Our target is a START-like domain-containing protein from Spirosomataceae, a family of bacteria, and the stretch we use may be only one domain of it.

Target sequence: MTKHKFVTEFPFKTSPKVLFNYINSAGGLQQWFANHVSIDSDQNYIFEWDETLHKATHVSRPGKSARFDFLDADEGNSLEFKLILGELDGSTYLRISDTSDNDDDDELQDLWEGLISDLKDIVGG

The binder is a nanobody of 114 residues, and in both chains we number residues sequentially along the sequence shown.

Starting binder sequence: QVQLVESGGGLVQAGGSLRLSCAASGSSSHFLFTGWYRQAPGKQRELVAAITYGMPPEYADSVKGRFTLSRDNAKNTVYLQMNSLKPEDTAVYYCNVANAGSYWGQGTQVTVSS

A model of the two together, with the target as the first chain:
Amino acid sequence: MTKHKFVTEFPFKTSPKVLFNYINSAGGLQQWFANHVSIDSDQNYIFEWDETLHKATHVSRPGKSARFDFLDADEGNSLEFKLILGELDGSTYLRISDTSDNDDDDELQDLWEGLISDLKDIVGG
Amino acid sequence: QVQLVESGGGLVQAGGSLRLSCAASGSSSHFLFTGWYRQAPGKQRELVAAITYGMPPEYADSVKGRFTLSRDNAKNTVYLQMNSLKPEDTAVYYCNVANAGSYWGQGTQVTVSS
Repeated sequence: MTKHKFVTEFPFKTSPKVLFNYINSAGGLQQWFANHVSIDSDQNYIFEWDETLHKATHVSRPGKSARFDFLDADEGNSLEFKLILGELDGSTYLRISDTSDNDDDDELQDLWEGLISDLKDIVGG
Repeated sequence: QVQLVESGGGLVQAGGSLRLSCAASGSSSHFLFTGWYRQAPGKQRELVAAITYGMPPEYADSVKGRFTLSRDNAKNTVYLQMNSLKPEDTAVYYCNVANAGSYWGQGTQVTVSS
């Protein structure tokens, strides 16, 4: 079992406080990342894409980062969203660390560009 | 908007093979979830094969070992290779993709004669 870590960053015009809600809450993630997102009684996040459910643990550094480690059949996969303030332009950057079985960096970049384009439409840049 | 184009359906004798294609285009052409569903007349739609980004492909028990899901990353196309076809596989096959939104193709008919 070989997992590949992919890292990319995107600039946002919106404040880190607004953006954090969209990477660290069930309601926020449900707007751009998955069809439905809920939290179970053990505080695990459950992501739904169509009829499939994917459970992950959740660790948050408030205002700074959110990390999801997937469980069960998805074990070893993880996502980390980290907010970084750009020193020169004052922009908020979102760093995405995506660990999975996919080792095609061009495909992963295209995937994240599409997802982040949807998120930017929601938050106004 | 996202458009899905399914192809590859048709009429085939039992024991034969077909390869279905699902190509995505539009504002997003890569998705966290891709699935193939089928619906036979008078039956509920069922998930046949799915791939969620970063996770192994999954198959319905009725098709495991006979159907194989694969991907051509350069063409943003997902394939369903269907081998050892049985009359019970007769259905309209639908491609579905999802991130936050969910999108469906119009379906392609697969008919397996005995």

Keep in mind that the structures and the binding outcomes in this talk are all computed; they may be plausible, but nobody has measured them.

The site on the target combines two kinds of surface. One is greasy and aromatic: W32, F33, W49, F70, L111, W112 and L115. The other is acidic: D50, E51, D98, D106, E107, D110 and D118. N35 sits on a strand close to the W32 loop.

In the starting model, the binder's first loop places H30, L32 and F33 here, its second loop places T52, Y53, G54 and M55, and its third loop places N99 and A100. Two framework arginines, R45 and R71, form salt bridges with target E51 and E107. This is our first parent sequence.

The first step is A98S, in the third loop. A98 only grazes target N35, W49 and D50. The substitution probably makes no difference to binding, and the parent sequence stays. S98 grazes the same three residues, and binder M55 picks up target A73. Serine is nearly as small as alanine, which likely explains the tie.

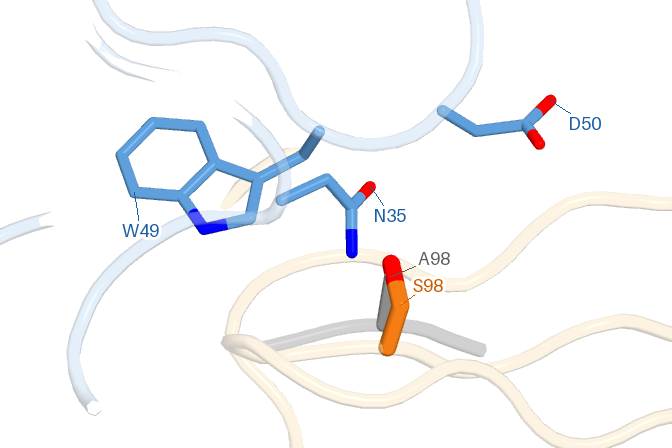
A98S, with the old side chain in gray, the new one in orange and the target's N35, W49 and D50 in blue. Dashes in these pictures mark polar contacts in a single prediction; some don't hold up in repeat predictions, and the text doesn't count them.

Next is A100G, also in the third loop. A100 rests against target W32, and its backbone hydrogen-bonds to N35. Tried A100G; binding to the target drops sharply, per model, so A100 stays. The model finds no reliable placement for the variant, so there are no new contacts to read. Glycine lacks the methyl group that meets W32 and makes the chain more flexible, and either could plausibly hurt.

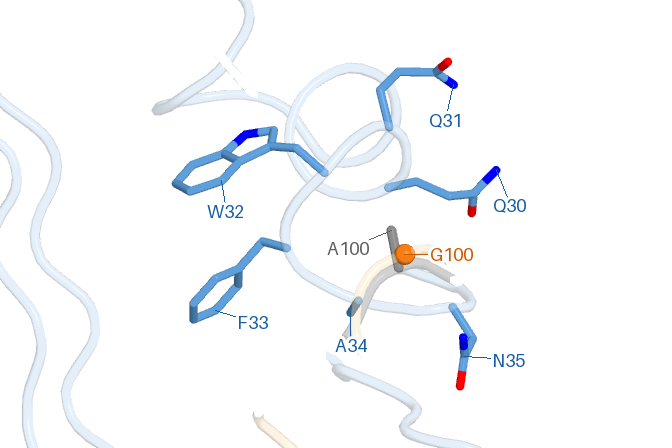
A100G beside the target's W32 and N35.

A change is made to the first loop of the binder: F33I. F33 lies against target W49, D50 and T52. The predicted outcome for binding is a steep decline, and F33 is kept. Again the variant has no dependable placement. Isoleucine is greasy too, but it has no aromatic ring to set against W49, and that is the likely loss.

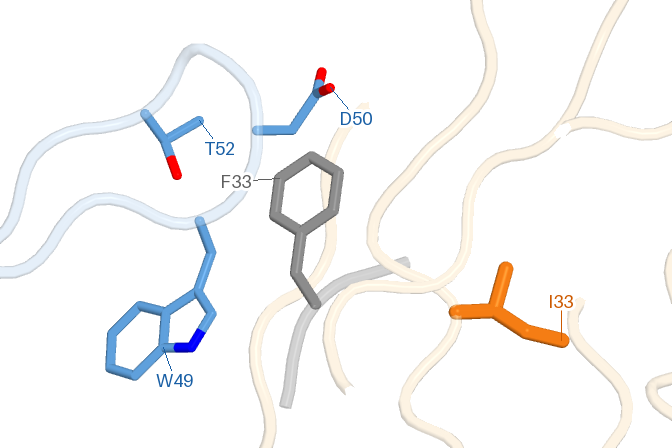
F33I laid onto the earlier design's pose, near the target's W49, D50 and T52.

The following step is P56G, at the end of the second loop, where P56 has no steady contact with the target. Carrying P56G, the complex with the target appears as stable as the parent sequence's, and P56 remains. G56 makes no steady contact either, so there is little here for a substitution to alter.

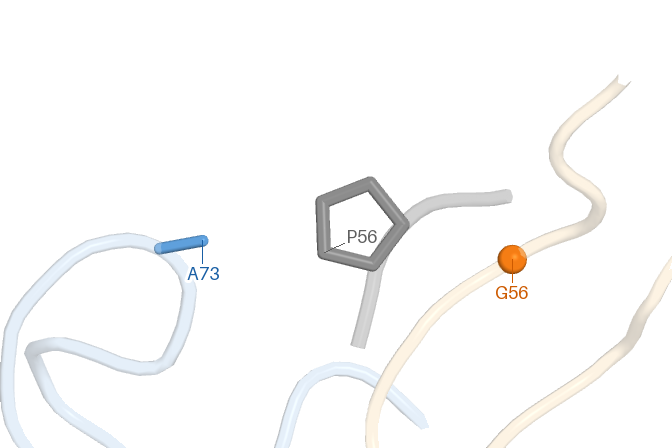
P56G, with the target's A73 drawn nearby.

Now L32A, in the first loop. L32 sits among target F33, W49, L111 and L115, a thoroughly greasy setting. L32A probably impairs binding, by a plain margin, and is dropped. The variant's placement is uncertain. Alanine is much smaller than leucine, so it presumably fills this greasy spot poorly.

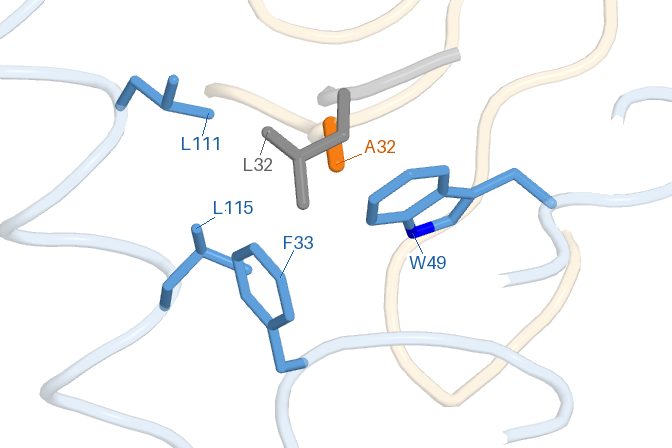
L32A among the target's F33, W49, L111 and L115.

The next step joins two neighbors in the third loop: N99I + A100T. N99 makes backbone hydrogen bonds with target N35 and touches L115; A100 meets W32 and also bonds N35 through its backbone. Tried together, binding to the target falls a long way, per model, and neither is kept. No placement is reliable, and the pair can't be split into individual effects. Both new side chains branch right beside the backbone, which may disturb this tight stretch.

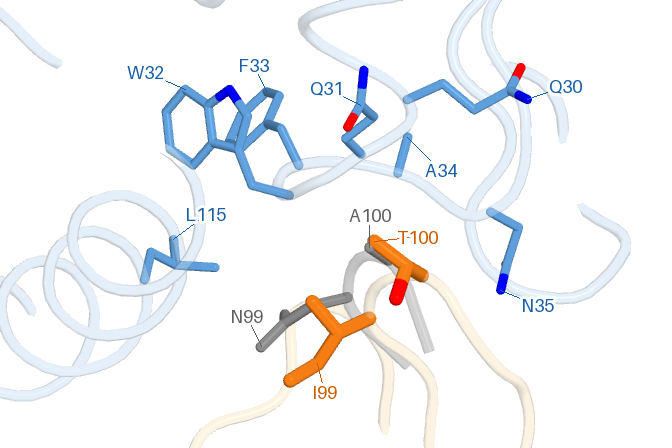
N99I + A100T, with the target's W32, N35 and L115 among the residues drawn.

A change is made to the binder at N99 alone: N99S. The old residue's contacts are those just described, with N35 and L115. The predicted outcome for binding is a plain decline, so N99 stays. S99 keeps the backbone bonds to N35 but loses L115, while binder P56 gains target D101. Serine is smaller and lacks asparagine's amide group, a likely part of the cost.

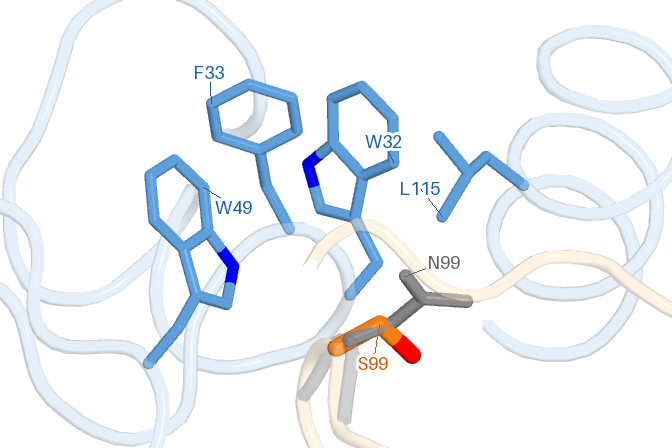
N99S near the target's W32, F33, W49 and L115.

In the second loop, the next step is T52P + Y53S. Binder T52 touches target W49 and hydrogen-bonds to H54. Y53 hydrogen-bonds to target D98 and lies against N102, L108 and L111. Carrying T52P + Y53S, the complex appears far less stable than with the parent sequence, which is retained. The model can't place either new residue with confidence. Losing tyrosine's large ring is a plausible cost, but proline came in with it, so the blame can't be divided.

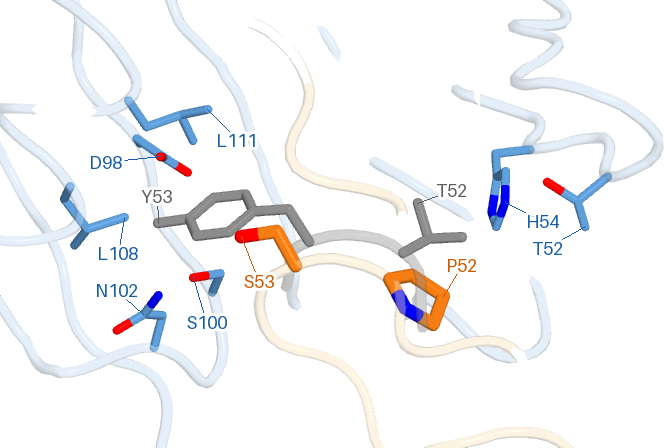
T52P + Y53S laid onto the earlier design's pose, near the target's H54, D98, L108 and L111.

Back to the third loop with A100L, where A100 still meets W32 and bonds N35 through its backbone. A100L probably impairs binding, and severely; alanine remains. The variant has no trustworthy placement. Leucine is far bulkier, so crowding is the natural suspicion.

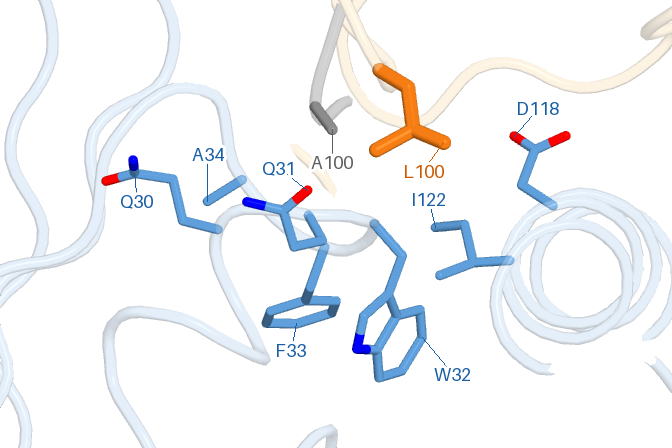
A100L, with the target's W32, F33 and I122 among the residues drawn.

Then S102M, near the end of the same loop, where S102 just grazes target N35 and D50. Tried S102M; binding to the target holds steady, per model, and S102 stays. M102 does settle against D50, but a greasy side chain may gain little from a charged partner.

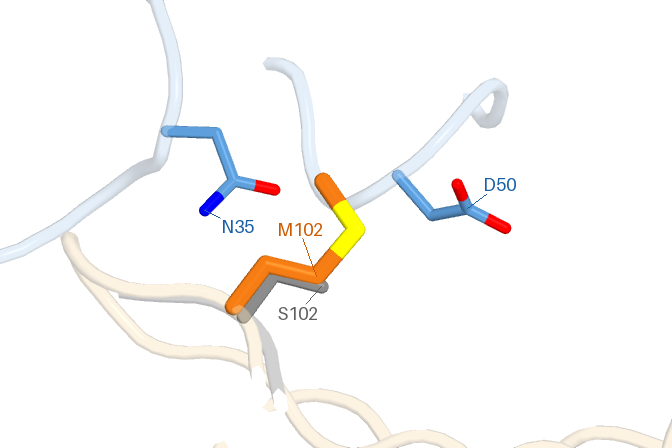
S102M beside the target's N35 and D50.

A change is made to the second loop: G54Q. G54 has no side chain to offer, and its one listed contact is a backbone hydrogen bond to target N77. The predicted outcome for binding is a large improvement, and Q54 joins the parent sequence. The backbone bond to N77 remains. The new side chain lies against F70 and S100 and hydrogen-bonds to D98 and to the backbone of S78. Binder Y53 also gains F33, while Y37 loses its packing with D50 and M55 loses D74. A long, polar amide probably suits this mix of exposed backbone and polar groups.

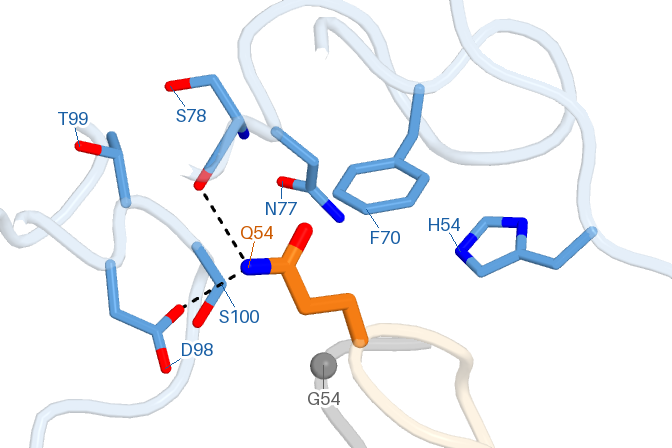
G54Q near the target's F70, N77, S78, D98 and S100.

With Q54 in place, the next step is H30Y + A98Q. H30 touches target D110 and L111; A98 grazes N35 and W49. Carrying both, the complex appears far less stable than the parent sequence's, and both are dropped. Y30 keeps D110 and L111, and Q98 even gains W49, D50 and a hydrogen bond to D50's backbone. Meanwhile Y53 loses W49, and Q54 loses its bond to S78. These shifts don't account for so large a drop, and the pair hides which substitution is responsible.

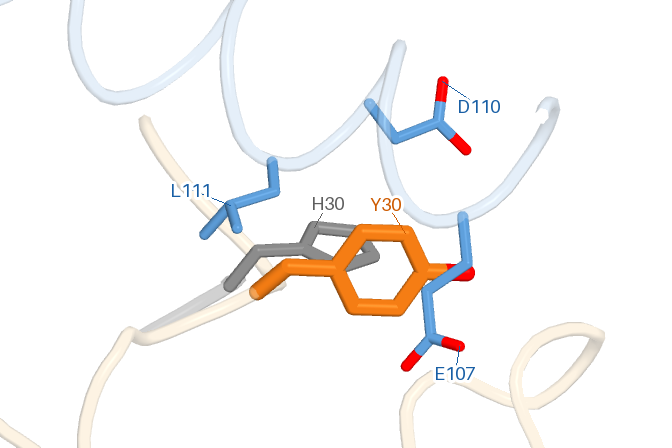
H30Y, from the H30Y + A98Q pair, near the target's E107, D110 and L111.

The next pair is S28N + G101R, in the first and third loops. S28 has no steady contact, and G101 only grazes target N35. Together they probably improve binding, by a plain margin, and both are carried forward. N28's side chain hydrogen-bonds to target D118 and to the backbone of G114, whereas R101 still just grazes N35. The new bonds at N28 offer a likely reason, but the two were never separated, so the credit is shared.

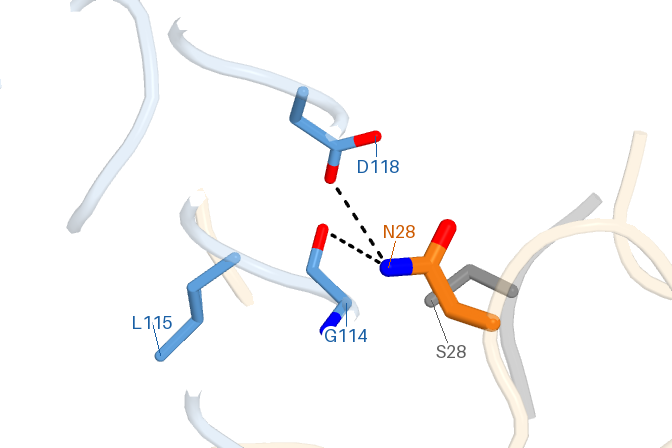
S28N, from the S28N + G101R pair, near the target's G114, L115 and D118.

The next step is L32I, where L32 has its four greasy neighbors, F33, W49, L111 and L115. Tried L32I; binding to the target drops plainly, per model, and leucine stays. I32 keeps three of them but loses L111, and nearby binder T52 and Y53 both lose W49. Isoleucine is as greasy as leucine, so the difference is probably its branched shape.

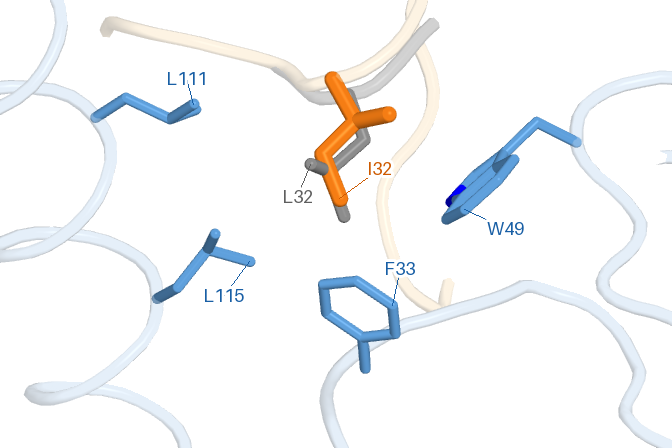
L32I among the target's F33, W49, L111 and L115.

A change is made at position 99 again: N99T, where N99 bonds N35 through its backbone and touches L115. The predicted outcome for binding is a steep decline, so asparagine stays. T99 keeps every one of those contacts, so they don't explain the result. Elsewhere, N28 loses its bonds to G114 and D118, though H30 now bonds D118. Like serine, threonine lacks the amide, which may matter in a way the contacts don't show.

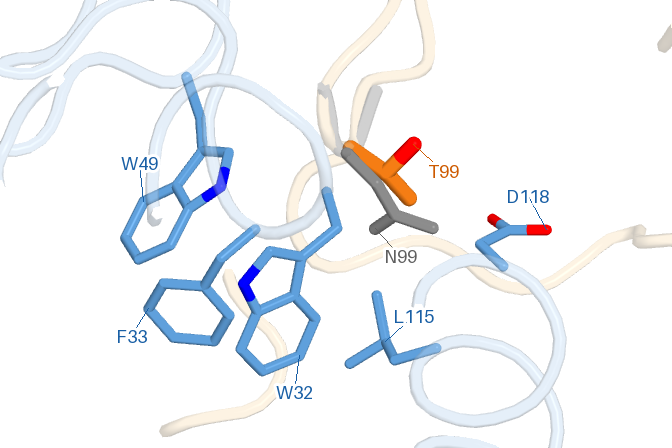
N99T near the target's W32, F33, W49, L115 and D118.

Now R101M, where R101 grazes target N35. Carrying R101M, the complex appears plainly less stable than the parent sequence's, and arginine is kept. M101 grazes N35 just as before, and H30 even gains E107. With local contact unchanged, the missing positive charge near an acidic surface is a reasonable suspect.

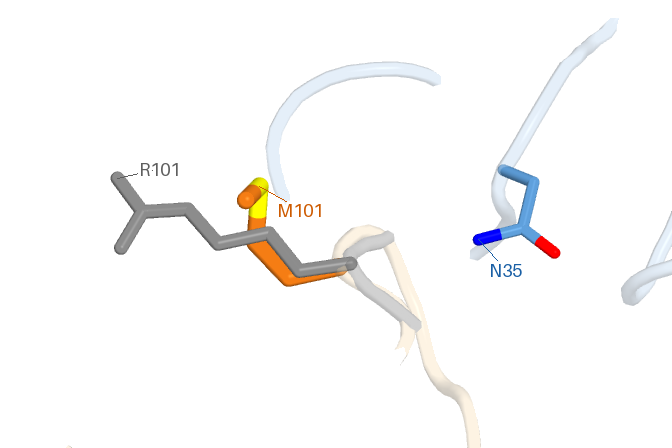
R101M beside the target's N35.

The next step is T52I, where the binder's T52 touches target W49 and H54. T52I probably impairs binding, plainly, and threonine stays. I52 keeps H54 and gains the target's own T52, but loses W49. Around it, Y37 loses its hydrogen bond to D50 and Y53 loses F33, while S102 gains a bond to D50. Isoleucine can't hydrogen-bond through its side chain, which may make it a poorer fit here.

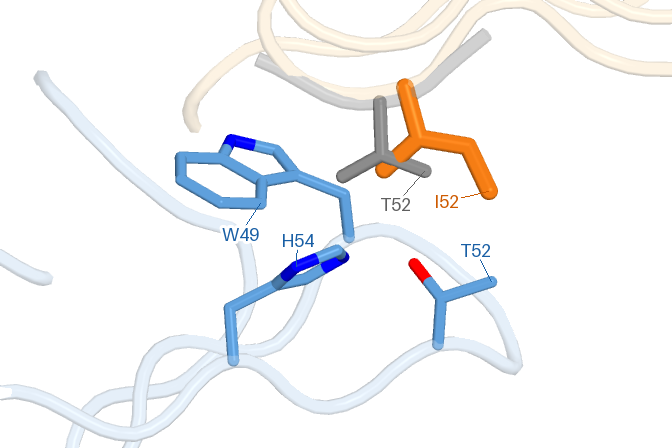
T52I near the target's W49, T52 and H54.

Then R101L, with the same light touch on N35 at stake. Tried R101L; binding to the target drops plainly, per model, and R101 stays. L101 grazes N35 as well, while Y37 loses E51. As with methionine, the loss of positive charge is the simplest inference.

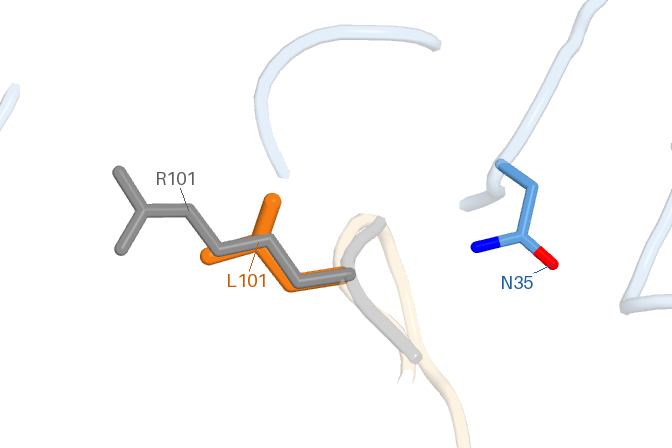
R101L beside the target's N35.

A change is made at the start of the third loop: N96M. N96 only grazes target D50. The predicted outcome for binding is a plain improvement, and M96 is carried forward. M96 now rests firmly against D50, and binder T52 gains target T52, though F33 loses D50, Y37 loses E51 and Y53 loses W49. Methionine's greater length may help it make that contact, but the contacts alone don't fully explain the gain.

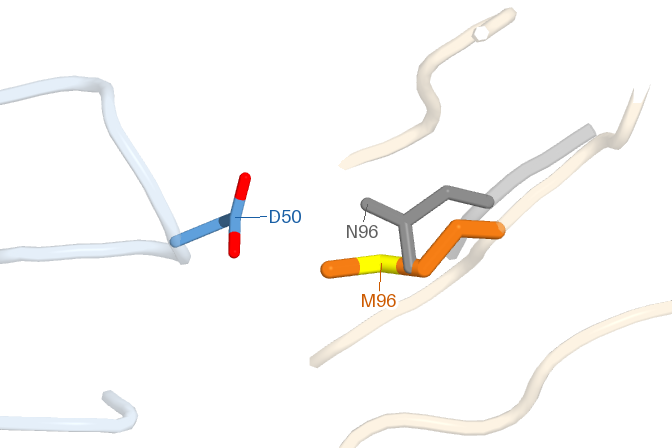
N96M beside the target's D50.

That last parent sequence is the best overall, predicted to bind far better than the start. It carries S28N, G54Q, N96M and G101R.

Final binder sequence: QVQLVESGGGLVQAGGSLRLSCAASGSNSHFLFTGWYRQAPGKQRELVAAITYQMPPEYADSVKGRFTLSRDNAKNTVYLQMNSLKPEDTAVYYCMVANARSYWGQGTQVTVSS

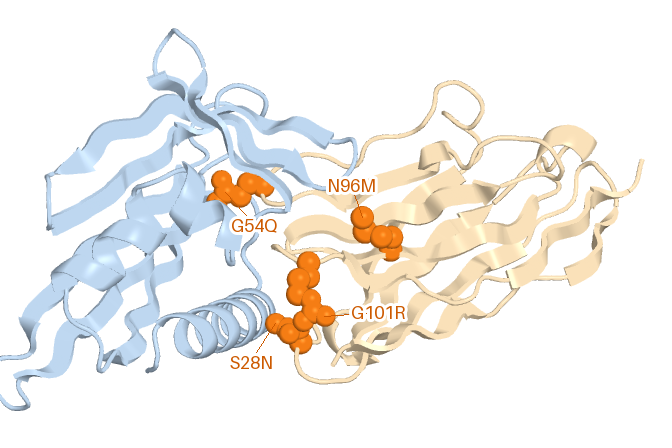
The whole final complex, with the target in pale blue, the binder in pale orange and the side chains that differ from the start as orange spheres.

So what does this target want from a binder? In the first loop, the predictions favor leucine at 32, since both alanine and isoleucine lose ground, and an aromatic ring at 33, facing W49. Asparagine at 28 looks promising for reaching G114 and D118, though it arrived together with R101.

In the second loop, they favor a long, polar glutamine at 54, the largest single gain, and threonine over isoleucine at 52. Y53 seems worth keeping for its contacts with D98 and the greasy surface, but it was changed only alongside T52.

In the third loop, position 100 wants alanine: glycine and leucine both cost a great deal. Position 99 wants asparagine, even though a replacement can keep the same contacts. Arginine at 101 is preferred to methionine or leucine, which fits the acidic surroundings, and methionine at 96 is preferred to asparagine.

What to avoid, then, is trimming or reshaping the greasy core, adding bulk at 100, or giving up positive charge at 101. And don't simply count contacts: a substitution can keep them all, or even add some, and still be predicted to bind worse.